Student: The target is a LytTR family transcriptional regulator from Emticicia.

Target sequence: MKLIANIPLEQILFLQADINYTQIFLSCGRTLLSGFTLKKYEDFFEQENFLRVHRSYLINRNHIHHYDSSSSNIYLSDGTVIGVSRRRRDMIQSMVA

Starting antibody Fv: VH: EVKLEESGGGLVQPGGSMKLSCVASGFTSNRYQFNWVRQSPEKGLEWVAEISITKYSSVTYYAESVKGRFTISSDKSKRSVYLQMNNLRAEDTGIYFCSLEITFDPYWGQGTLVTVSS VL: QAVVTQESALTTSPGETVTLTCRSSTGAVTEVNDPNWVQEKPDHLFTGLIGGTIVRKPGVPARFSGSLIGDKAALTITGAQTDDEAIYFCALWFSDHWVFGGGTKLTVL

Here is the predicted structure of the unmutated complex.
Amino acid sequence: MKLIANIPLEQILFLQADINYTQIFLSCGRTLLSGFTLKKYEDFFEQENFLRVHRSYLINRNHIHHYDSSSSNIYLSDGTVIGVSRRRRDMIQSMVA
Amino acid sequence: EVKLEESGGGLVQPGGSMKLSCVASGFTSNRYQFNWVRQSPEKGLEWVAEISITKYSSVTYYAESVKGRFTISSDKSKRSVYLQMNNLRAEDTGIYFCSLEITFDPYWGQGTLVTVSS
Amino acid sequence: QAVVTQESALTTSPGETVTLTCRSSTGAVTEVNDPNWVQEKPDHLFTGLIGGTIVRKPGVPARFSGSLIGDKAALTITGAQTDDEAIYFCALWFSDHWVFGGGTKLTVL
């Protein structure tokens, strides 16, 4: 993962699957496009503070502002709102509460 | 469709000030980058400044040649970007373009001419 | 400060495939440099073509494609047309600033 290995982890807000690519959203507002799948990034960050909250979203836990359990939405520090998939809600509730 | 409209160029003496404006329409993203880029016969295309925008914040970047003299700013509600240019020099002469990148989609304005002449 | 280098001029013919390149003085060009391609036609008419290395802006003809080839960013025009005669600039991001190449003048004869 040459691209991501050169980016400080604190600058990464979240990653989003985009068909054959992964979009990497940075805290500065810039977005990068990677040829690796979201699953490969999930495996790469296995020992880091990242959470797979949806089939399309891998979130840096350090950038979670709060979780609204009534809507099952995670609010990130930049104002991004990401919905947690139904299958992951109980796990995410216990991990971000 | 995304549209950009620049304004504010003209003739100014060295040491003077000028403010450029660019208004963008036709998009709804909360994450985007405005850039000012200038073109001159002597230097070709030269990047001047960027403002990178998220819902709650912005980050600015400047070319070394303009740091301390130029300020990029935005009005998020108006989808607009500004370039305040102070202490202008002859080498700042050129056509100034507003560009907007929405994720990976680059859009360019028509340019506004700035002439710094003693 | 990085220097971004492009071919100064290239000549092609209608129907041919032509590839323009964009090299960085600091090393290999990667996706972190966010390669962008923009077309200039007479009287300073700029049209964005490609961002994010490969992403064609909506409305840009499919004959334009972006890629990384070796250590360079590349713009390929597959089946060049006479109205593709223009100057093509690349721009690369270096952590906190953009650098433009000098532009490639493409002639289609």

All structures and effects on binding here are computational predictions, not measurements.

What does H:Phe104Tyr/L:Glu31Asp do, numbering sequentially along the heavy (H:) and light (L:) chains?

Tutor: It underperforms in silico. In CDR-H3, H:Tyr104 keeps the phenylalanine's contacts with target Thr31, Leu32 and Leu33, and adds hydrogen bonds to Gln23 and the Leu32 backbone. In CDR-L1, L:Asp31 leaves target Leu3 for Leu33 and Ser34. The contacts don't explain the loss, so the start remains the working design.

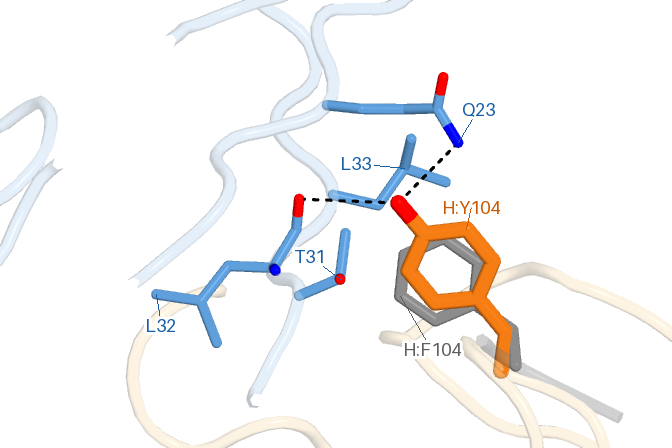
H:Phe104Tyr is shown with the old side chain gray, the new one orange, and target Gln23, Thr31, Leu32 and Leu33 blue. The close-ups each come from a single predicted structure, whose polar contacts are dashed; the text goes by what most predictions agree on, which may be fewer bonds.

Student: And H:Tyr56Gly/L:Asp34Tyr?

Tutor: The modelled interaction gets far weaker, with no reliable placement of the antibody. H:Tyr56 in CDR-H2 lay against target Asp78 and Gly79, while L:Asp34 formed a salt bridge with target Arg30. Losing either the ring or the charge could be responsible.

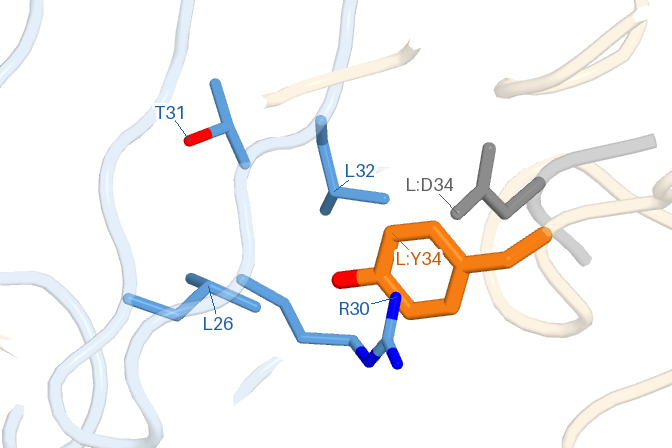
L:Asp34Tyr is shown with target Leu26, Arg30, Thr31 and Leu32.

Student: What about H:Tyr56Trp/H:Phe104Glu/L:Ile54Val?

Tutor: This design underperforms badly in silico, and its binding mode is uncertain. Glutamate puts a charge where H:Phe104 met target leucines, a plausible cost. But the ring at H:56 also grows, and L:Ile54, which touched target Tyr21 and Leu33, shrinks.

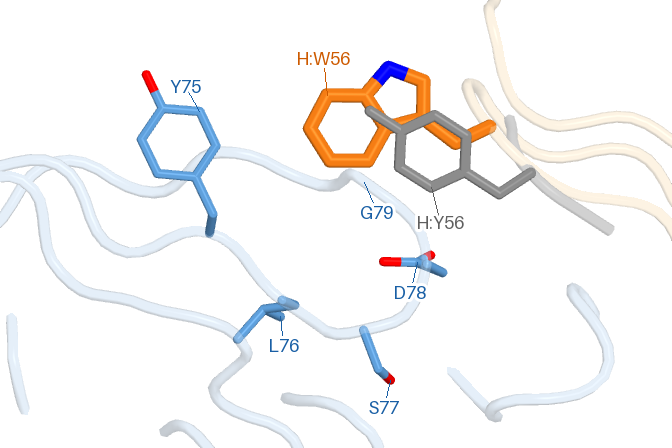
H:Tyr56Trp is shown with target Ser77, Asp78 and Gly79.

Student: How does L:Glu31Tyr/L:Val32Leu/L:Asp34Glu fare?

Tutor: It outperforms the start in silico and becomes the working design. L:Tyr31 rests on target Leu33, whereas the glutamate met Leu3, and L:Leu32 keeps the valine's Leu3 contact. L:Glu34 preserves the salt bridge to target Arg30 and also reaches Leu32. Larger side chains may cover this hydrophobic patch better, though no single mutation can take the credit.

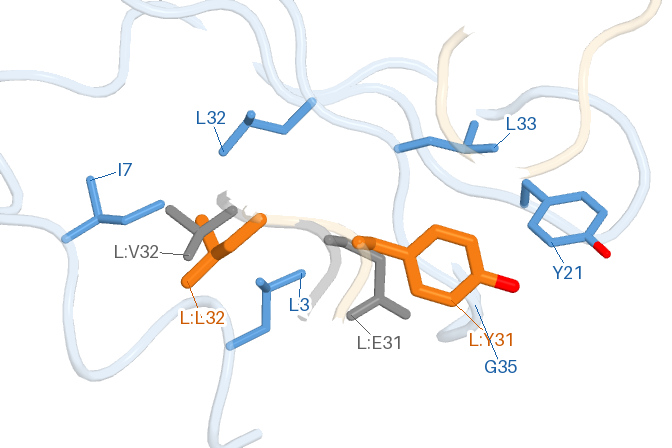
L:Val32Leu and L:Glu31Tyr are shown with target Leu3, Ile7, Leu32 and Leu33.

Student: What does L:Ile54Leu do?

Tutor: The modelled interaction is about unchanged. Both of these similarly sized residues sit against target Tyr21 and Leu33 from CDR-L2. The working design keeps isoleucine.

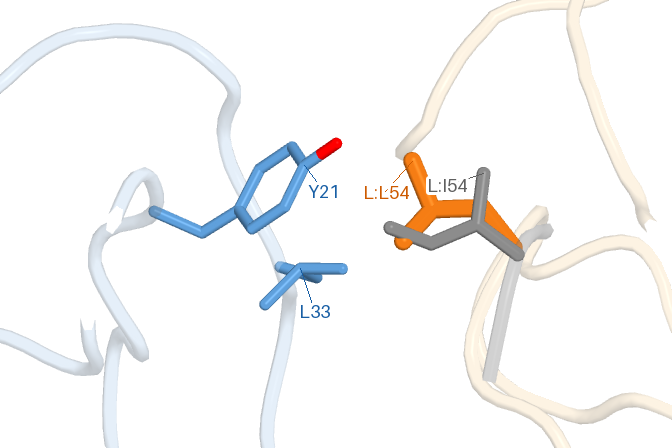
L:Ile54Leu is shown with target Tyr21 and Leu33.

Student: And H:Ile53Thr/H:Thr54Ala/H:Val59Lys?

Tutor: The modelled interaction gets weaker. Before and after, H:53 and H:54 only graze the target's Ser27 to Gly29 stretch, and H:59 contacts Cys28. Lysine may suit that cysteine less than valine does, but the contacts reveal no clear cause.

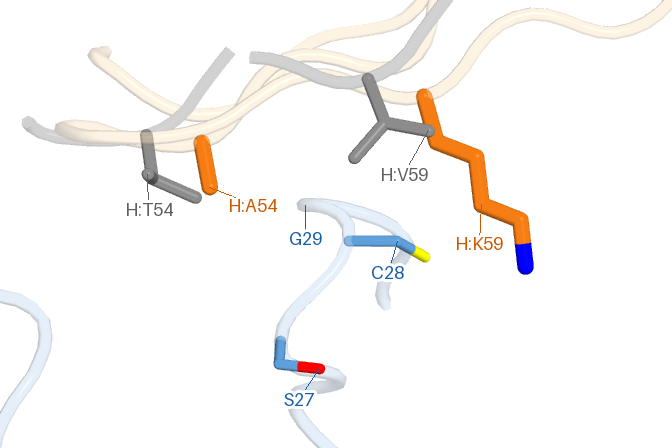
H:Thr54Ala and H:Val59Lys are shown with target Ser27, Cys28 and Gly29.

Student: What happens with H:Glu50Trp/L:Thr30Leu/L:Tyr31Trp?

Tutor: It underperforms by a wide margin in silico. H:Trp50 lies against target Cys28 and Arg30 but cannot make the glutamate's salt bridge, although H:Glu101 now pairs with Arg30. L:Trp31 adds target Leu3 to its Leu33 contact, and L:30 still has no steady partner. Losing the original charge pair is a likely cost.

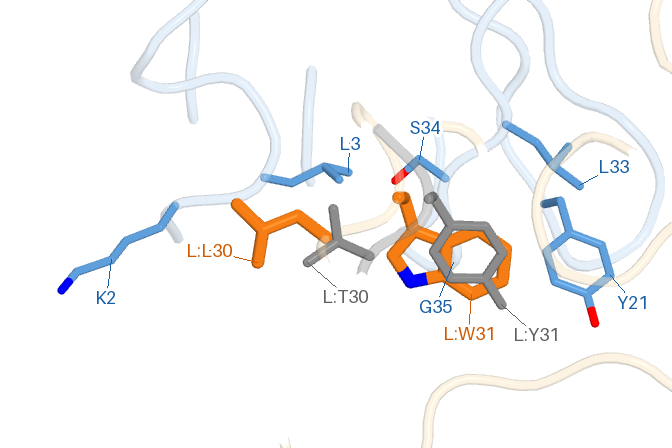
L:Tyr31Trp and L:Thr30Leu are shown with target Leu3, Tyr21 and Leu33.

Student: What about H:Arg31Lys?

Tutor: The modelled interaction becomes much weaker, and the complex has no dependable arrangement. In CDR-H1, H:Arg31 lay against target Phe25 and Gly29, hydrogen bonded to the backbone of Leu26, Gly29 and Arg30, and formed a salt bridge with Asp78. Lysine keeps the charge, so arginine's flat, multi-donor guanidinium group is probably what matters.

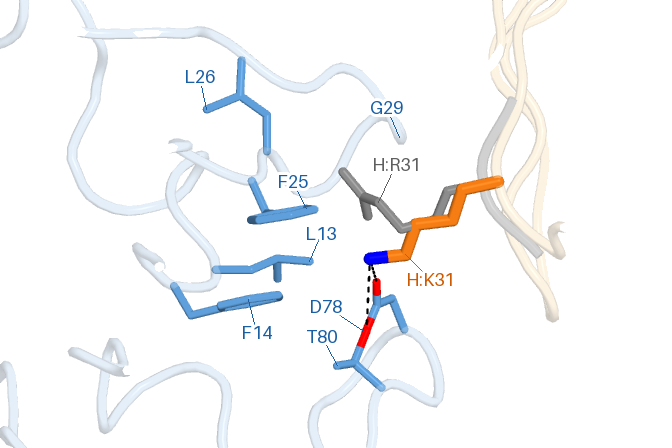
H:Arg31Lys is shown with target Phe25, Leu26, Gly29 and Asp78.

Student: And H:Glu101Ile/H:Pro106Met?

Tutor: This outperforms the working design in silico and replaces it. Neither CDR-H3 position touches the target consistently before or after, so contacts don't explain the gain. An effect on loop shape is possible.

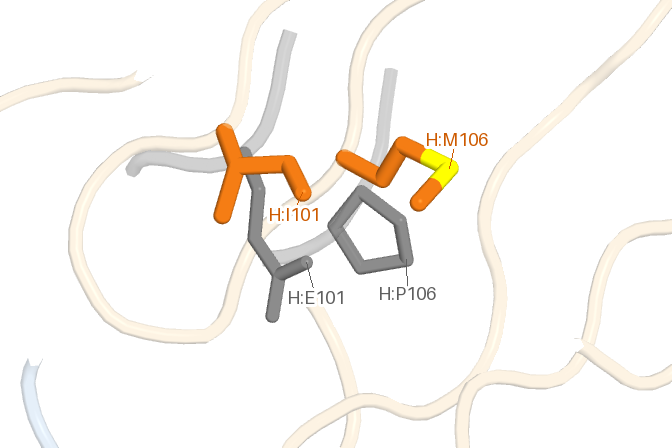
H:Glu101Ile and H:Pro106Met are shown, with no target residue near enough to draw.

Student: How does H:Ser52Ile/H:Tyr56Lys/L:Tyr31Asp fare?

Tutor: The modelled interaction weakens sharply. H:Ile52 touches target Gly29 and Arg30 but lacks the serine's hydrogen bond to the Cys28 backbone. Bonds from H:Arg31 to the target Arg30 backbone and from H:Gln33 to the Gly29 backbone also disappear. H:Lys56 stays on target Asp78 and Gly79, while L:Asp31 keeps Leu3 but loses Tyr21 and Leu33. Both the polar network and the hydrophobic coverage seem to suffer.

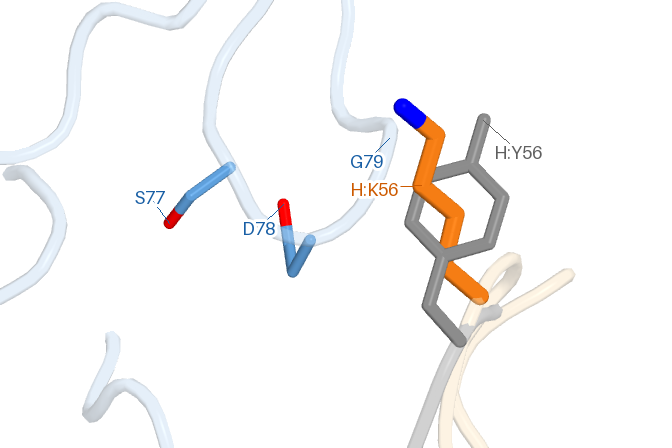
H:Tyr56Lys is shown with target Ser77, Asp78 and Gly79.

Student: What does H:Arg31Ile/L:Tyr31Val do?

Tutor: It underperforms heavily in silico. H:Ile31 touches only target Gly29, without the arginine's hydrogen bonds or salt bridge. L:Val31 holds target Leu3 but not Tyr21 or Leu33. This fits the need for arginine suggested by lysine, though losing the ring may contribute.

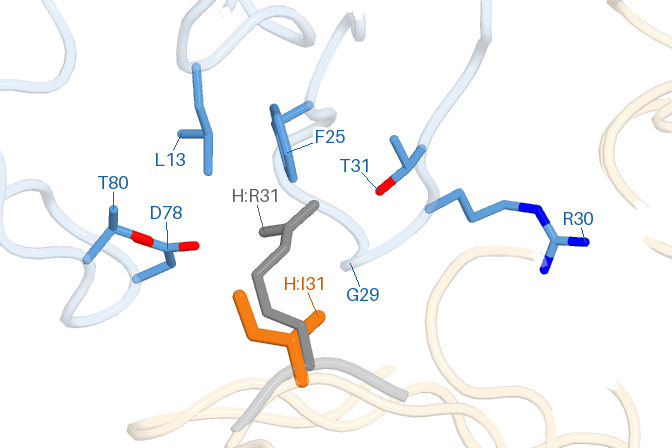
H:Arg31Ile is shown with target Phe25, Gly29, Arg30 and Asp78.

Student: And H:Thr54Gln/L:Gly52Met?

Tutor: The modelled interaction is far weaker, with no trustworthy docking. H:Thr54 skimmed target Ser27 to Gly29 and Asp78, and L:Gly52 brushed target Leu33. Either site may lack room for a longer side chain.

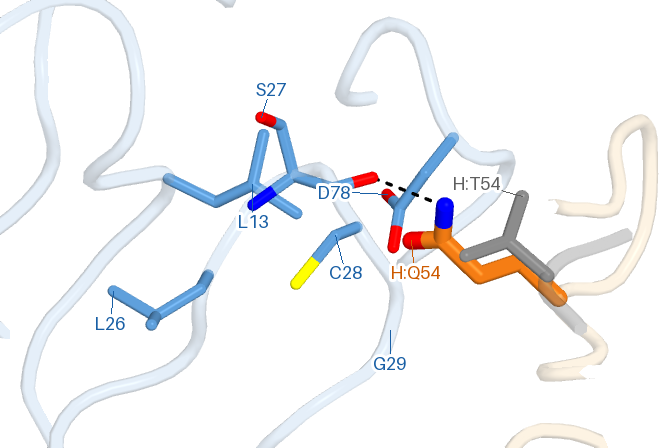
H:Thr54Gln is shown with target Ser27, Cys28, Gly29 and Asp78.

Student: What about L:Ile54Leu in the current working design?

Tutor: Here it outperforms in silico and is carried forward. Leucine still meets target Tyr21 and Leu33, but L:Thr30 now reaches target Leu3, and L:Tyr31 gains Leu32 and Ser34. CDR-L1 may settle differently. The same mutation was neutral before the CDR-H3 changes, so its benefit may depend on that background.

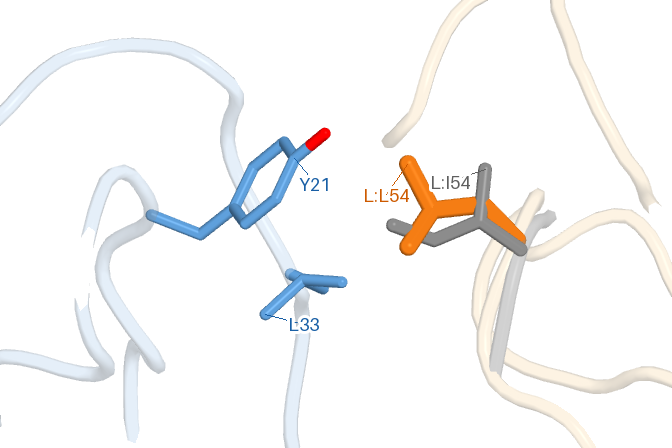
L:Ile54Leu is shown with target Tyr21 and Leu33.

Student: What happens with H:Thr54Phe/L:Trp93Glu?

Tutor: The design underperforms severely in silico, leaving its position on the target unresolved. L:Trp93 in CDR-L3 lay against target Arg30. Glutamate offers an opposite charge but removes that broad aromatic face, and phenylalanine may crowd H:54. The effects can't be separated.

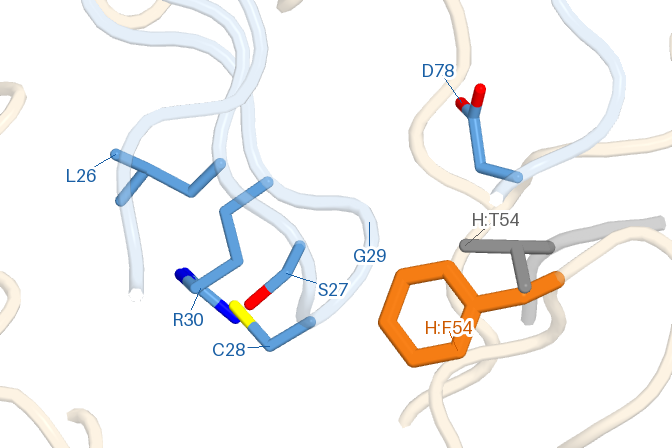
H:Thr54Phe is laid onto the earlier design's pose, with target Ser27, Cys28, Gly29 and Asp78.

Student: And H:Asn30Gly/L:Tyr31Asp/L:Leu32Ile?

Tutor: The modelled interaction gets weaker. H:30 has no steady contact either way. L:Asp31 keeps target Leu3 but loses Leu32, Leu33, Ser34 and the tyrosine's hydrogen bond to Tyr41. L:Ile32 keeps target Leu3 but loses Ile7, and L:Thr30 leaves Leu3. Reduced coverage of the hydrophobic patch probably accounts for the drop.

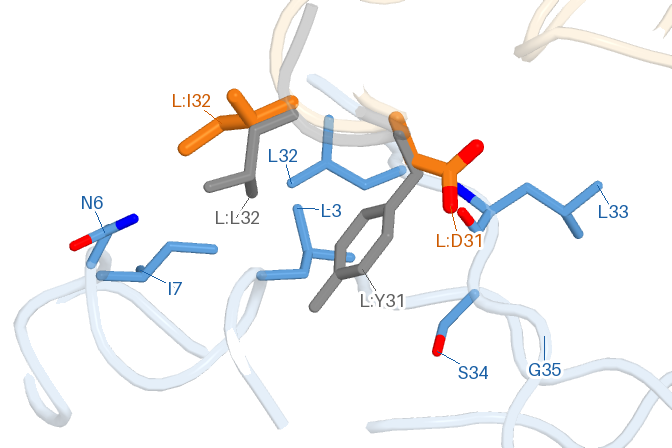
L:Tyr31Asp and L:Leu32Ile are shown with target Leu3, Ile7, Leu32, Leu33 and Ser34.

Student: Which design is best overall?

Tutor: The one carrying H:Glu101Ile/H:Pro106Met/L:Glu31Tyr/L:Val32Leu/L:Asp34Glu/L:Ile54Leu. It far outperforms the start in silico, with a confidently predicted interface.

Final sequence: VH: EVKLEESGGGLVQPGGSMKLSCVASGFTSNRYQFNWVRQSPEKGLEWVAEISITKYSSVTYYAESVKGRFTISSDKSKRSVYLQMNNLRAEDTGIYFCSLIITFDMYWGQGTLVTVSS VL: QAVVTQESALTTSPGETVTLTCRSSTGAVTYLNEPNWVQEKPDHLFTGLIGGTLVRKPGVPARFSGSLIGDKAALTITGAQTDDEAIYFCALWFSDHWVFGGGTKLTVL

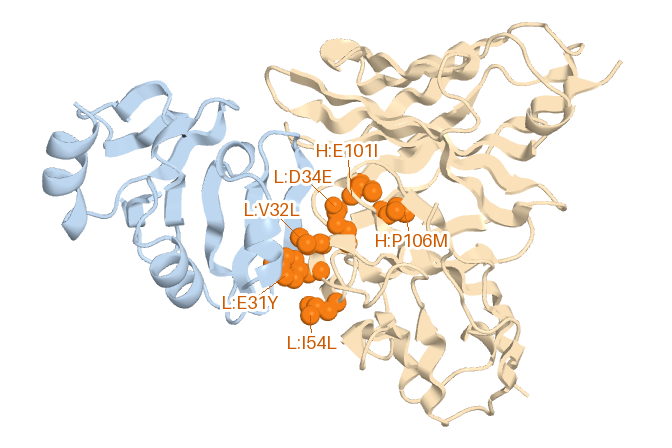
The final complex is shown with the target pale blue, the binder pale orange, and side chains that differ from the start as orange spheres.

Student: What does this target want from a binder?

Tutor: The predictions favor a polar grip on the target's Leu26 to Arg30 stretch. H:Arg31 bonds to its backbone and to Asp78, helped by backbone hydrogen bonds from H:Gln33 and H:Ser52. Target Arg30 is met by the acids H:Glu50 and L:Glu34 and the ring of L:Trp93, while H:Tyr56 covers target Asp78 and Gly79.

They also favor aromatic and aliphatic side chains over target Leu3, Ile7, Tyr21, Leu32 and Leu33, supplied by H:Phe104, L:Tyr31, L:Leu32 and L:Leu54. H:Ile101 and H:Met106 help as a pair without steady contact.

Above all, the predictions argue against replacing H:Arg31, even with lysine. More tentatively, since these mutations came in combinations, they disfavor removing the partners of target Arg30, placing small or acidic residues at L:31 or a charge at H:104, and enlarging H:54 or L:52.